# Recognition of a helical surface on TsaB by a nanobody

A surface built from helices offers a binder few free backbone groups, so recognition depends largely on fitting side chains. The site studied here mixes methionines, leucines and small residues with polar and charged groups, and a partner must cover the former without leaving the latter buried and unpaired. It belongs to TsaB from Bacillota, the type 1 dimerization subunit of the tRNA (adenosine(37)-N6)-threonylcarbamoyltransferase complex.

Target sequence: MKILAVDSSAVAASAALTQDGKILGEFYSNTGLTHSQTLMPMIAGLLHSTRTPLAGVDLFAVSAGPGSFTGIRIGVASVKGLAMPGGRPCIGVSTLEAIAWNLAHLDGTVCAVMDARCHQVYNAVFRAAGGGLKRLCPDRAISIADLAEECKSYAGPLFLVGDGARLCYNSAGFQKLRPSLPPEILLYQRASGVAKAAEAAYTPGYTAGAAELMPVYLRPAQAQRALKNKKTEGKEYDCFRRRPRRIQTEGSHQKISGSQPSGVQGFRDV

Starting nanobody (VHH): DVQLQASGGGSVQAGGSLRLSCVASQNILSFFAMGWYRQVPGSQRERVALIVLDNIDYAGSVEGRFTISRDNAKNSIYLQMNNLKPEDSAVYYCRAQGEGAYWGQGTQVTVSS

Backbone model:
């Protein structure tokens, strides 16, 4: 099974083509350039250099969140476009799970974290054993201090991974736990991890079509816009405000059709 | 605020030809996919032809008879329909996938026996 996977959930963009767990090719770009115009040339180059026609792709996978509001939307939209020919199956995966697959070769607790500002992270925790990965909690936004307290209860050794990993590692709470950091080559989400997460989650006949593929947001778009706007104006966002009602319980494989129904609108900003 | 304007429909005898046009209100290179769908009353819209990256995809029922092309300078795509058959009669819709799904207004194609 050939999987074309995309990650644009943060500053970096990445695309990978895998076949039965083998990485046939992968691009990773962390230049700070915008994803909207660079991602499709990256994917075109990947298909060209691997001599894989678009019709030869069996599953399209994307980081559906958490992550940058704008970046997640661009990634989801690109996969929706790529999958339109032939109504090809799509799957959205947790960005945190995709990151955690970087460490599935280890034996221990993998604490995947992405910087959510204001001393918070987007987090999920996994048990890695025998080249497999077992999720221990749903994706969530959580303070670094509360996460460190929770991590006392997980069996060791403890590994941090993701763009919030160094922030957690240097925090007082996590220092007491003596977690390990992976080398930089394994620290961040990349499309090969998205492909792994997609392969693990794939159920024949129960994948989303392009129309049903949706971003998953753990914070409302309004709260994310406020954080962005405050930095643009050179002022710190008020980290003591609780976020508006959030959608972390809105589930997996969110519908792609239409507006967000609840007050959780984690779109467009970042 | 993306607008797609489809045109070029009409009536033709079986074996005839028509050319559809779709003009976008913005640069079509900003879209992840563009193409044509068609709908017969009482049925779902079906894919006819798509451009995704530099790849072109046709529905099996139109392959060899229809040709999709684009003109980036005019922000337009086209559908050349040759050897038309009565089963090609439908409303044809231009579609683009950007951040959202965008649809043009339909243009009627009618093919007489």
């Amino acid at each position: 099974m050939k999987i074309l996977a995309v990650d644009s959930s943060a500053v970096a963009a990445s695309a990978a083509l895998t076949q039965d767990g083998k990485i046939l090719g992968e691009f990773y770009s962390n230049t700070g350039l915008t994803h909207s115009q660079t991602l499709m040339p990256m994917i075109a180059g990947l298909l060209h250099s691997t001599r894989t026609p678009l019709a030869g792709v069996d599953l399209f996978a994307v980081s559906a969140g958490p992550g940058s509001f704008t970046g997640i939307r661009i990634g989801v939209a690109s996969v929706k476009g790529l999958a339109m020919p032939g109504g090809r199956p799509c799957i959205g995966v947790s960005t945190l799970e995709a990151i955690a697959w970087n460490l599935a070769h280890l034996d221990g607790t993998v604490c995947a974290v992405m910087d959510a500002r204001c001393h918070q992270v987007y987090n999920a925790v996994f048990r890695a054993a025998g080249g497999g990965l077992k999720r221990l909690c749903p994706d969530r936004a959580i303070s670094i201090a509360d996460l460190a307290e929770e991590c006392k209860s997980y069996a060791g050794p403890l590994f941090l991974v993701g763009d919030g990993a160094r922030l957690c590692y240097n925090s007082a709470g996590f220092q007491k736990l003596r977690p390990s950091l992976p080398p930089e080559i394994l620290l961040y989400q990349r499309a090969s991890g998205v492909a792994k997460a997609a392969e693990a989650a794939y159920t024949p006949g129960y994948t989303a079509g392009a129309a049903e593929l949706m971003p998953v947001y753990l914070r409302p778009a309004q709260a994310q816009r406020a954080l962005k706007n405050k930095k643009t104006e050179g002022k710190e966002y008020d980290c003591f405000r609780r976020r508006p009602r959030r959608i972390q319980t809105e589930g997996s494989h969110q519908k792609i059709s239409g507006s967000q129904p609840s007050g959780v609108q984690g779109f467009r900003d970042v | 605020d993306v607008q797609l304007q489809a045109s070029g429909g009409g009536s033709v005898q079986a074996g005839g030809s028509l050319r559809l046009s779709c003009v976008a209100s913005q640069n079509i290179l900003s879209f992840f996919a563009m193409g044509w769908y068609r709908q017969v009353p009482g049925s779902q819209r079906e894919r006819v032809a798509l451009i995704v990256l530099d790849n072109i995809d046709y529905a099996g029922s139109v392959e060899g008879r229809f040709t999709i092309s684009r003109d980036n300078a005019k922000n337009s795509i086209y559908l050349q329909m040759n050897n038309l058959k009565p089963e090609d009669s439908a409303v044809y819709y231009c579609r683009a996938q950007g951040e959202g799904a965008y649809w043009g207004q339909g243009t009627q194609v009618t093919v007489s026996s």

All structures and effects on binding here come from a model, with nothing measured at the bench. Numbering is sequential along each chain and follows no antibody scheme.

At the start, binder F32 in CDR1 lies against target M40, A77 and S78. CDR2 covers a nonpolar patch that includes target L54, L82, M84 and P85, while E99 in CDR3 forms a salt bridge with target R73. Each variant is made from, and compared with, the best design so far, called the working design.

## A33G

Binder A33 in CDR1 rests against target G81 and M84. Removing its methyl group is predicted to be beneficial, and G33 enters the working design. The glycine only grazes target M40, but binder F32 gains target I74, binder N55 gains target P85, and binder D54 hydrogen-bonds to the backbone of target L54. Although some contacts with target L82 and M84 are lost, the smaller residue may let the loops settle more favorably.

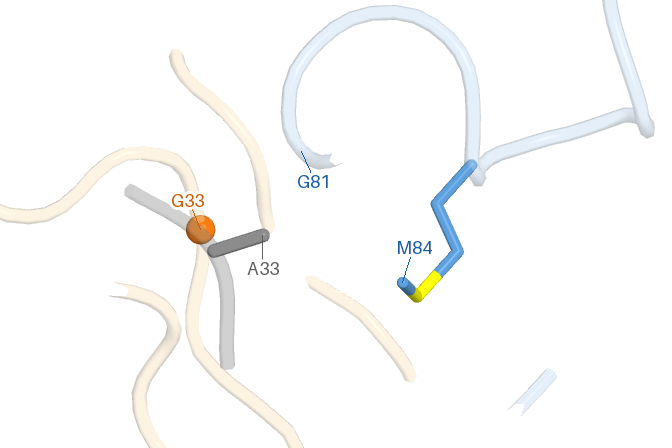
A33G beside target G81 and M84, with the old side chain in gray, the new in orange and target residues in blue. The close-ups each come from a single predicted structure, whose polar contacts are dashed; the text follows the consensus of the predictions, so the two can differ.

## R95A

Binder R95 in CDR3, now only brushing target M84, becomes alanine. Predicted binding is greatly reduced, and the nanobody has no reliable placement. So faint a contact does not explain the loss.

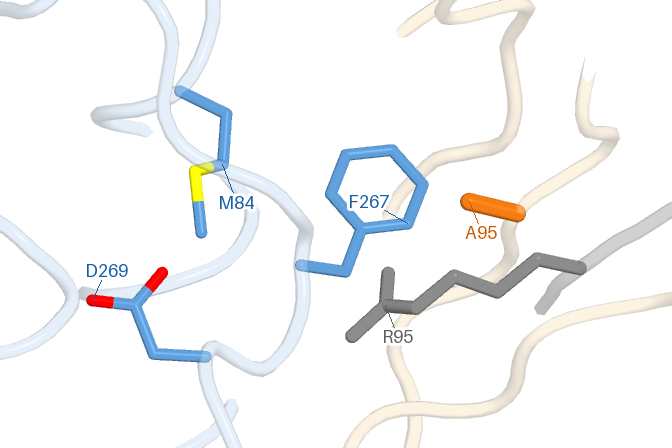
R95A with target M84, F267 and D269.

## R95W

The same arginine at the edge of target M84 becomes tryptophan. This change is predicted to be strongly deleterious. The ring does engage M84, but the pose shifts and the contacts gained with G33 disappear. Since neither a small nor a bulky replacement serves, arginine may support the binder's loop arrangement.

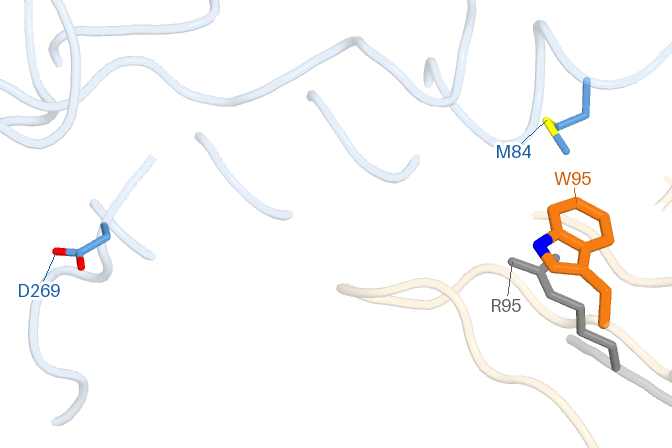
R95W with target M84 and D269.

## G33R and L50F

Binder G33, grazing target M40, becomes arginine, while L50 in CDR2, against target M84 and P85, becomes phenylalanine. Predicted binding is sharply reduced, with no convincing complex. Arginine may crowd a position where glycine is favored over alanine, but this variant cannot separate the changes.

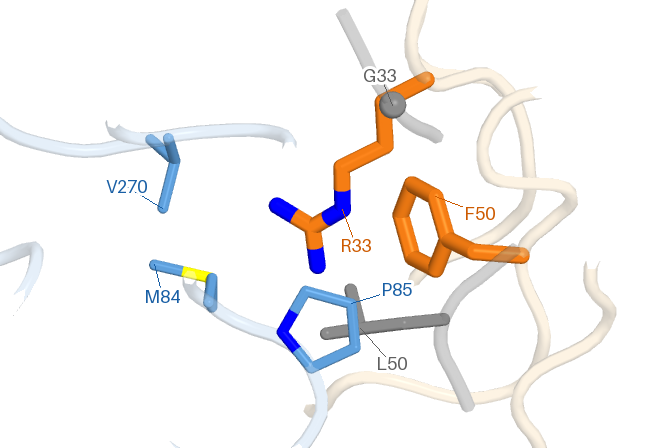
G33R and L50F with target M84, P85 and V270.

## L53V

Binder L53 in CDR2 contacts target M40 and A44. Shortening it to valine is predicted to be highly deleterious and leaves the pose uncertain. Valine branches closer to the backbone and probably lacks the reach to cover this nonpolar patch.

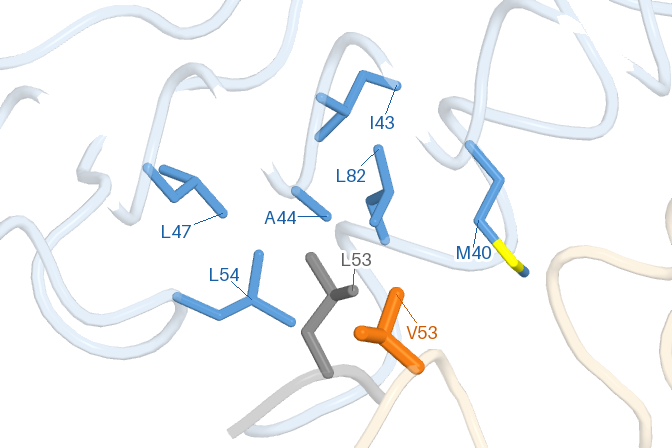
L53V among target M40, I43, A44, L47, L54 and L82.

## E99R

Binder E99 pairs with target R73 and lies against target I74. With arginine in its place, predicted binding is much reduced, and no dependable pose emerges. A likely cause is that attraction between opposite charges gives way to repulsion.

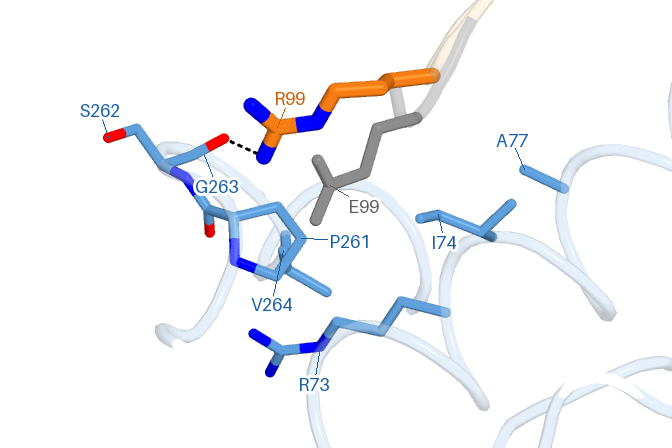
E99R near target R73, I74 and A77.

## S30I and N55Q

Binder S30 in CDR1, skimming target S36, Q37 and M40, becomes isoleucine. Binder N55 in CDR2, against target L54 and P85, becomes glutamine. Predicted binding is improved, and both changes are kept.

I30 now rests on target Q37. Q55 retains the old contacts, adds target A55 and hydrogen-bonds to target R88, while binder L53 regains target L82. Added nonpolar surface at 30, longer reach at 55, or both could account for the gain.

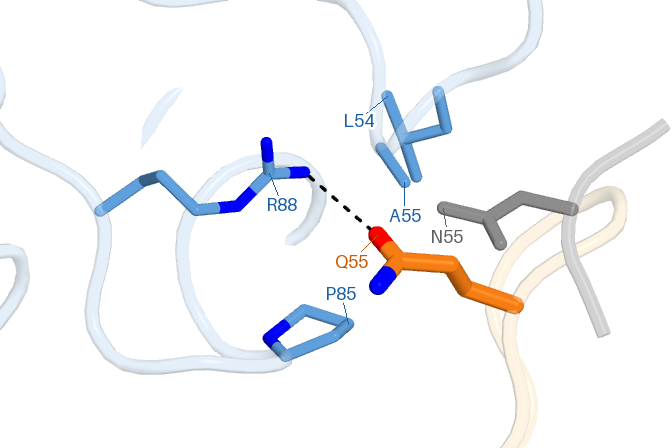
N55Q with target L54, A55, P85 and R88.

## E99K

Binder E99, still bridged to target R73 and touching target I74, becomes lysine. The change is predicted to be strongly deleterious. K99 makes only glancing contact with target I74 and A77, and framework R47 of the binder loses its contact with target M84. Both positive replacements thus point to a preference for a negative charge opposite R73.

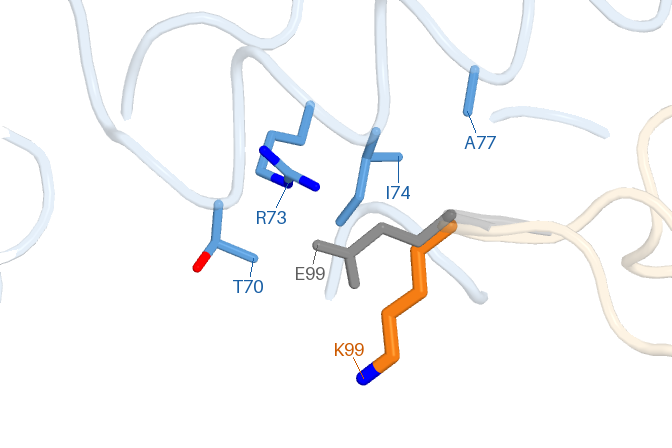
E99K with target T70, R73, I74 and A77.

## L50I

Binder L50, against target M84 and P85, becomes its isomer isoleucine. Predicted binding is essentially unchanged, and the working design keeps leucine. I50 covers the same residues, which suggests some tolerance of shape. Binder R47 loses target M84 and binder Q55 loses its hydrogen bond to target R88, so neither interaction appears essential.

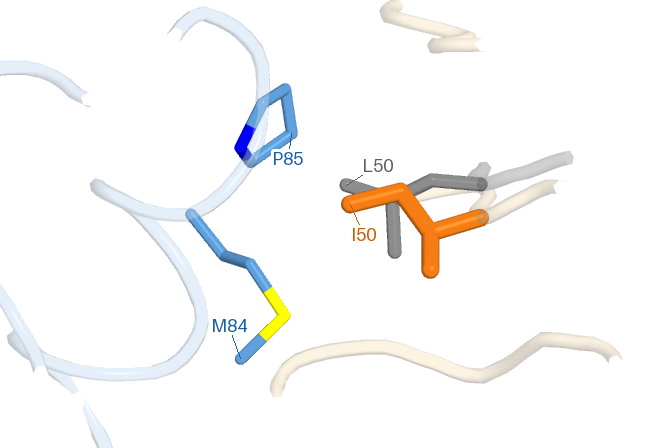
L50I beside target M84 and P85.

## Q97T

Binder Q97 in CDR3 lightly touches target A77 and G81. On changing it to threonine, predicted binding is greatly reduced and the binder cannot be placed with confidence. The sparse contacts leave this unexplained, though branching near the backbone might disturb the loop.

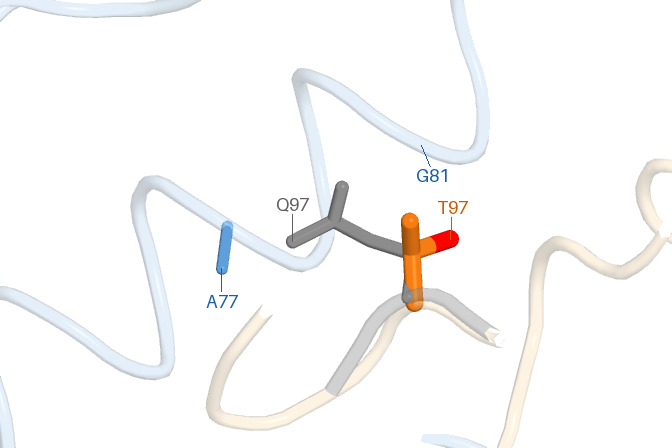
Q97T laid onto the earlier design's pose, with target A77 and G81.

## L29F

Binder L29 in CDR1 lies at the fringe of target M40 and P41. Phenylalanine here is predicted to be neutral and is not adopted. Its ring makes firmer contact with P41, but perhaps sits too near the rim to matter.

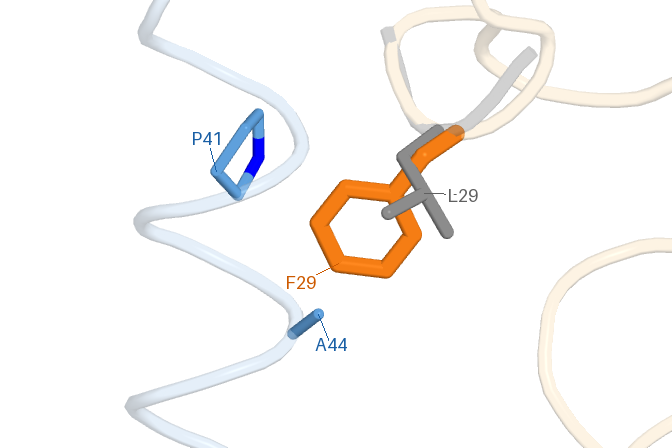
L29F near target P41 and A44.

## Q55Y and E99F

Binder Q55, which contacts target L54, A55, P85 and R88, becomes tyrosine, and E99, the partner of target R73, becomes phenylalanine. Together they are predicted to be highly deleterious, with no settled pose. Losing the salt bridge would fit the other results at 99, although tyrosine may also contribute.

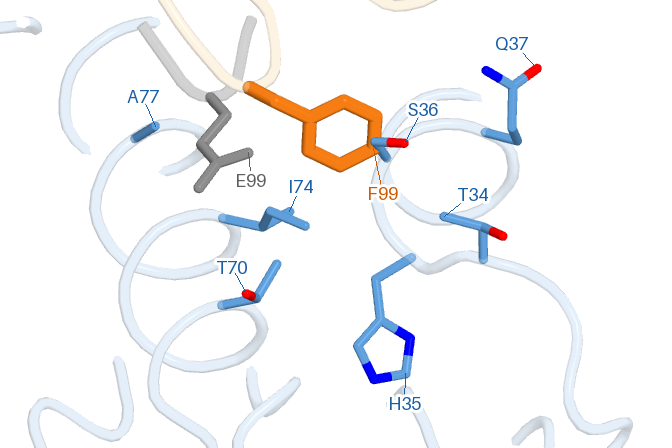
E99F laid onto the earlier design's pose, with target residues including Q37, T70, I74 and A77.

## F32E and L53V

Binder F32, nestled among target L39, M40, I74, A77 and S78, becomes glutamate. Binder L53, against target M40, A44 and L82, becomes valine. Predicted binding is severely reduced, and no reliable complex results. Burying a carboxylate among nonpolar groups is usually costly, but L53V was already very unfavorable alone, so the glutamate's share is unknown.

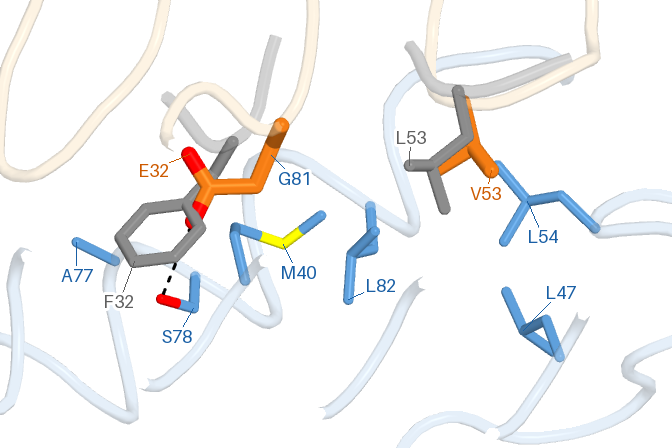
F32E and L53V with target residues including M40, A77, S78 and L82.

## L53M and G100L

Binder L53, on target M40, A44 and L82, becomes methionine, while G100 in CDR3, which has no consistent target contact, becomes leucine. The pair is predicted to be deleterious. M53 keeps those contacts and extends to target L47 and L54, yet binder E99 loses its salt bridge. Replacing the neighboring glycine may restrict the backbone that positions E99, though neither change is tested alone.

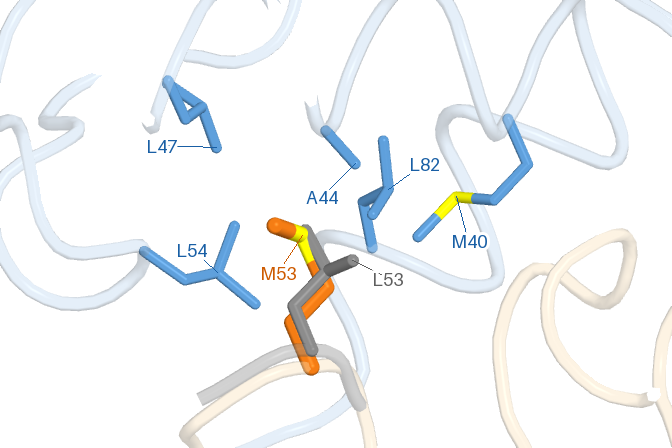
L53M among target M40, A44, L47, L54 and L82.

## I30L and L50F

Binder I30, on target Q37, becomes leucine, and L50, on target M84 and P85, becomes phenylalanine. This combination is predicted to be beneficial, and both changes join the working design.

L30 adds target P41, while F50 adds target G81. Binder V52 trades target L54 for G81, and the hydrogen bond to target R88 is lost. Fuller nonpolar coverage at either position may explain the gain. That F50 is accommodated here also suggests that G33R was the main burden in their earlier pairing.

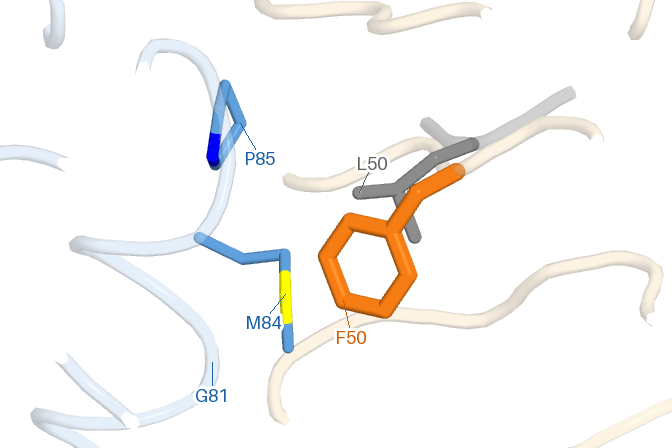
L50F with target G81, M84 and P85.

## V52I and R95T

Binder V52 in CDR2, against target G81, L82 and P85, becomes isoleucine, and R95, now without a stable target contact, becomes threonine. Predicted binding is greatly reduced, leaving the pose unresolved. Isoleucine might overfill its space, but the other replacements at 95 suggest that losing arginine could suffice.

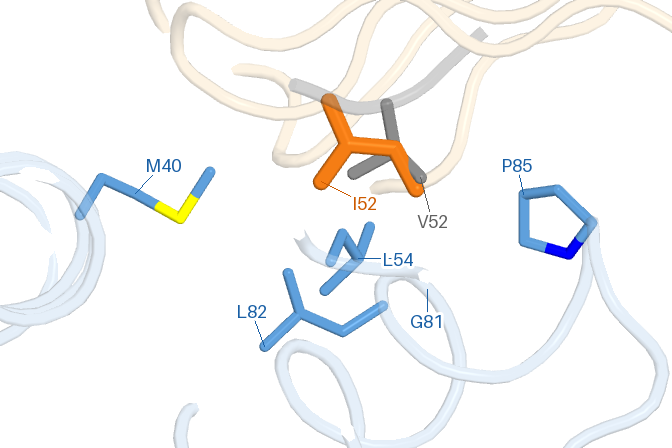
V52I among target M40, L54, G81, L82 and P85.

## L30E and F50L

Binder L30, on target Q37 and P41, becomes glutamate, while F50, over target G81, M84 and P85, returns to leucine. Predicted binding is reduced. E30 retains only Q37, binder positions 50 and 52 both lose G81, and binder R47 loses M84. Thinner nonpolar coverage is a plausible cause, though it cannot be assigned to one change.

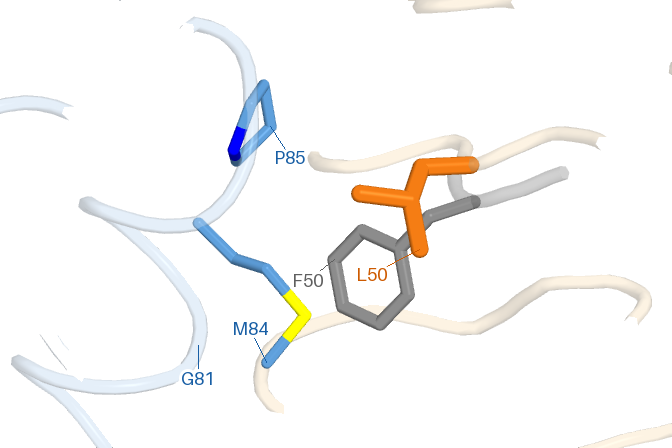
F50L with target G81, M84 and P85.

## The resulting design

The best design overall comes from the I30L and L50F variant, and differs from the start by S30L, A33G, L50F and N55Q. Its predicted binding is greatly improved over the start, and its interface is modelled with confidence.

Final sequence: DVQLQASGGGSVQAGGSLRLSCVASQNILLFFGMGWYRQVPGSQRERVAFIVLDQIDYAGSVEGRFTISRDNAKNSIYLQMNNLKPEDSAVYYCRAQGEGAYWGQGTQVTVSS

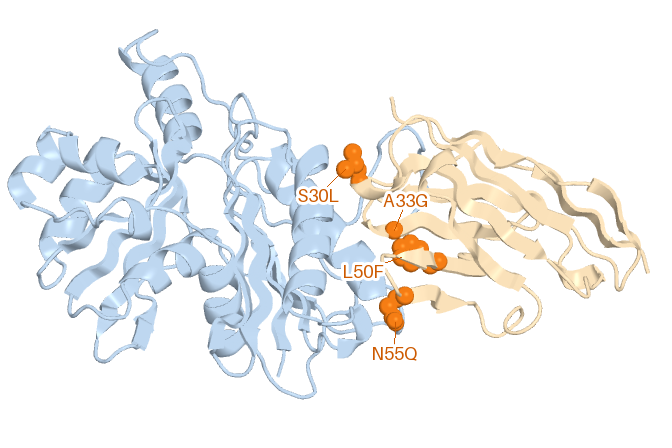
The final complex, with the target in pale blue, the binder in pale orange and side chains that differ from the start as orange spheres.

## What this target wants from a binder

The predictions favor a nonpolar core, with aromatic binder F32 among target L39, M40, I74, A77 and S78, and binder F50 and V52 over the target's G81 to P85 stretch. Leucine at binder 53 reaches target M40, L54 and L82, and glycine is preferred at binder 33. Around this core they favor binder L30 against target Q37 and P41, and binder Q55 near target L54, A55 and P85, although the gains at 30, 50 and 55 all come from paired changes.

The favored polar contacts are an acidic residue at binder 99 facing target R73, and a hydrogen bond from binder D54 to the target backbone. The predictions argue against a positive charge at 99, a shorter side chain at 53 and, less certainly, bulk at 33. They also favor leaving binder R95 and Q97 in place, even though these residues make little direct contact with the target.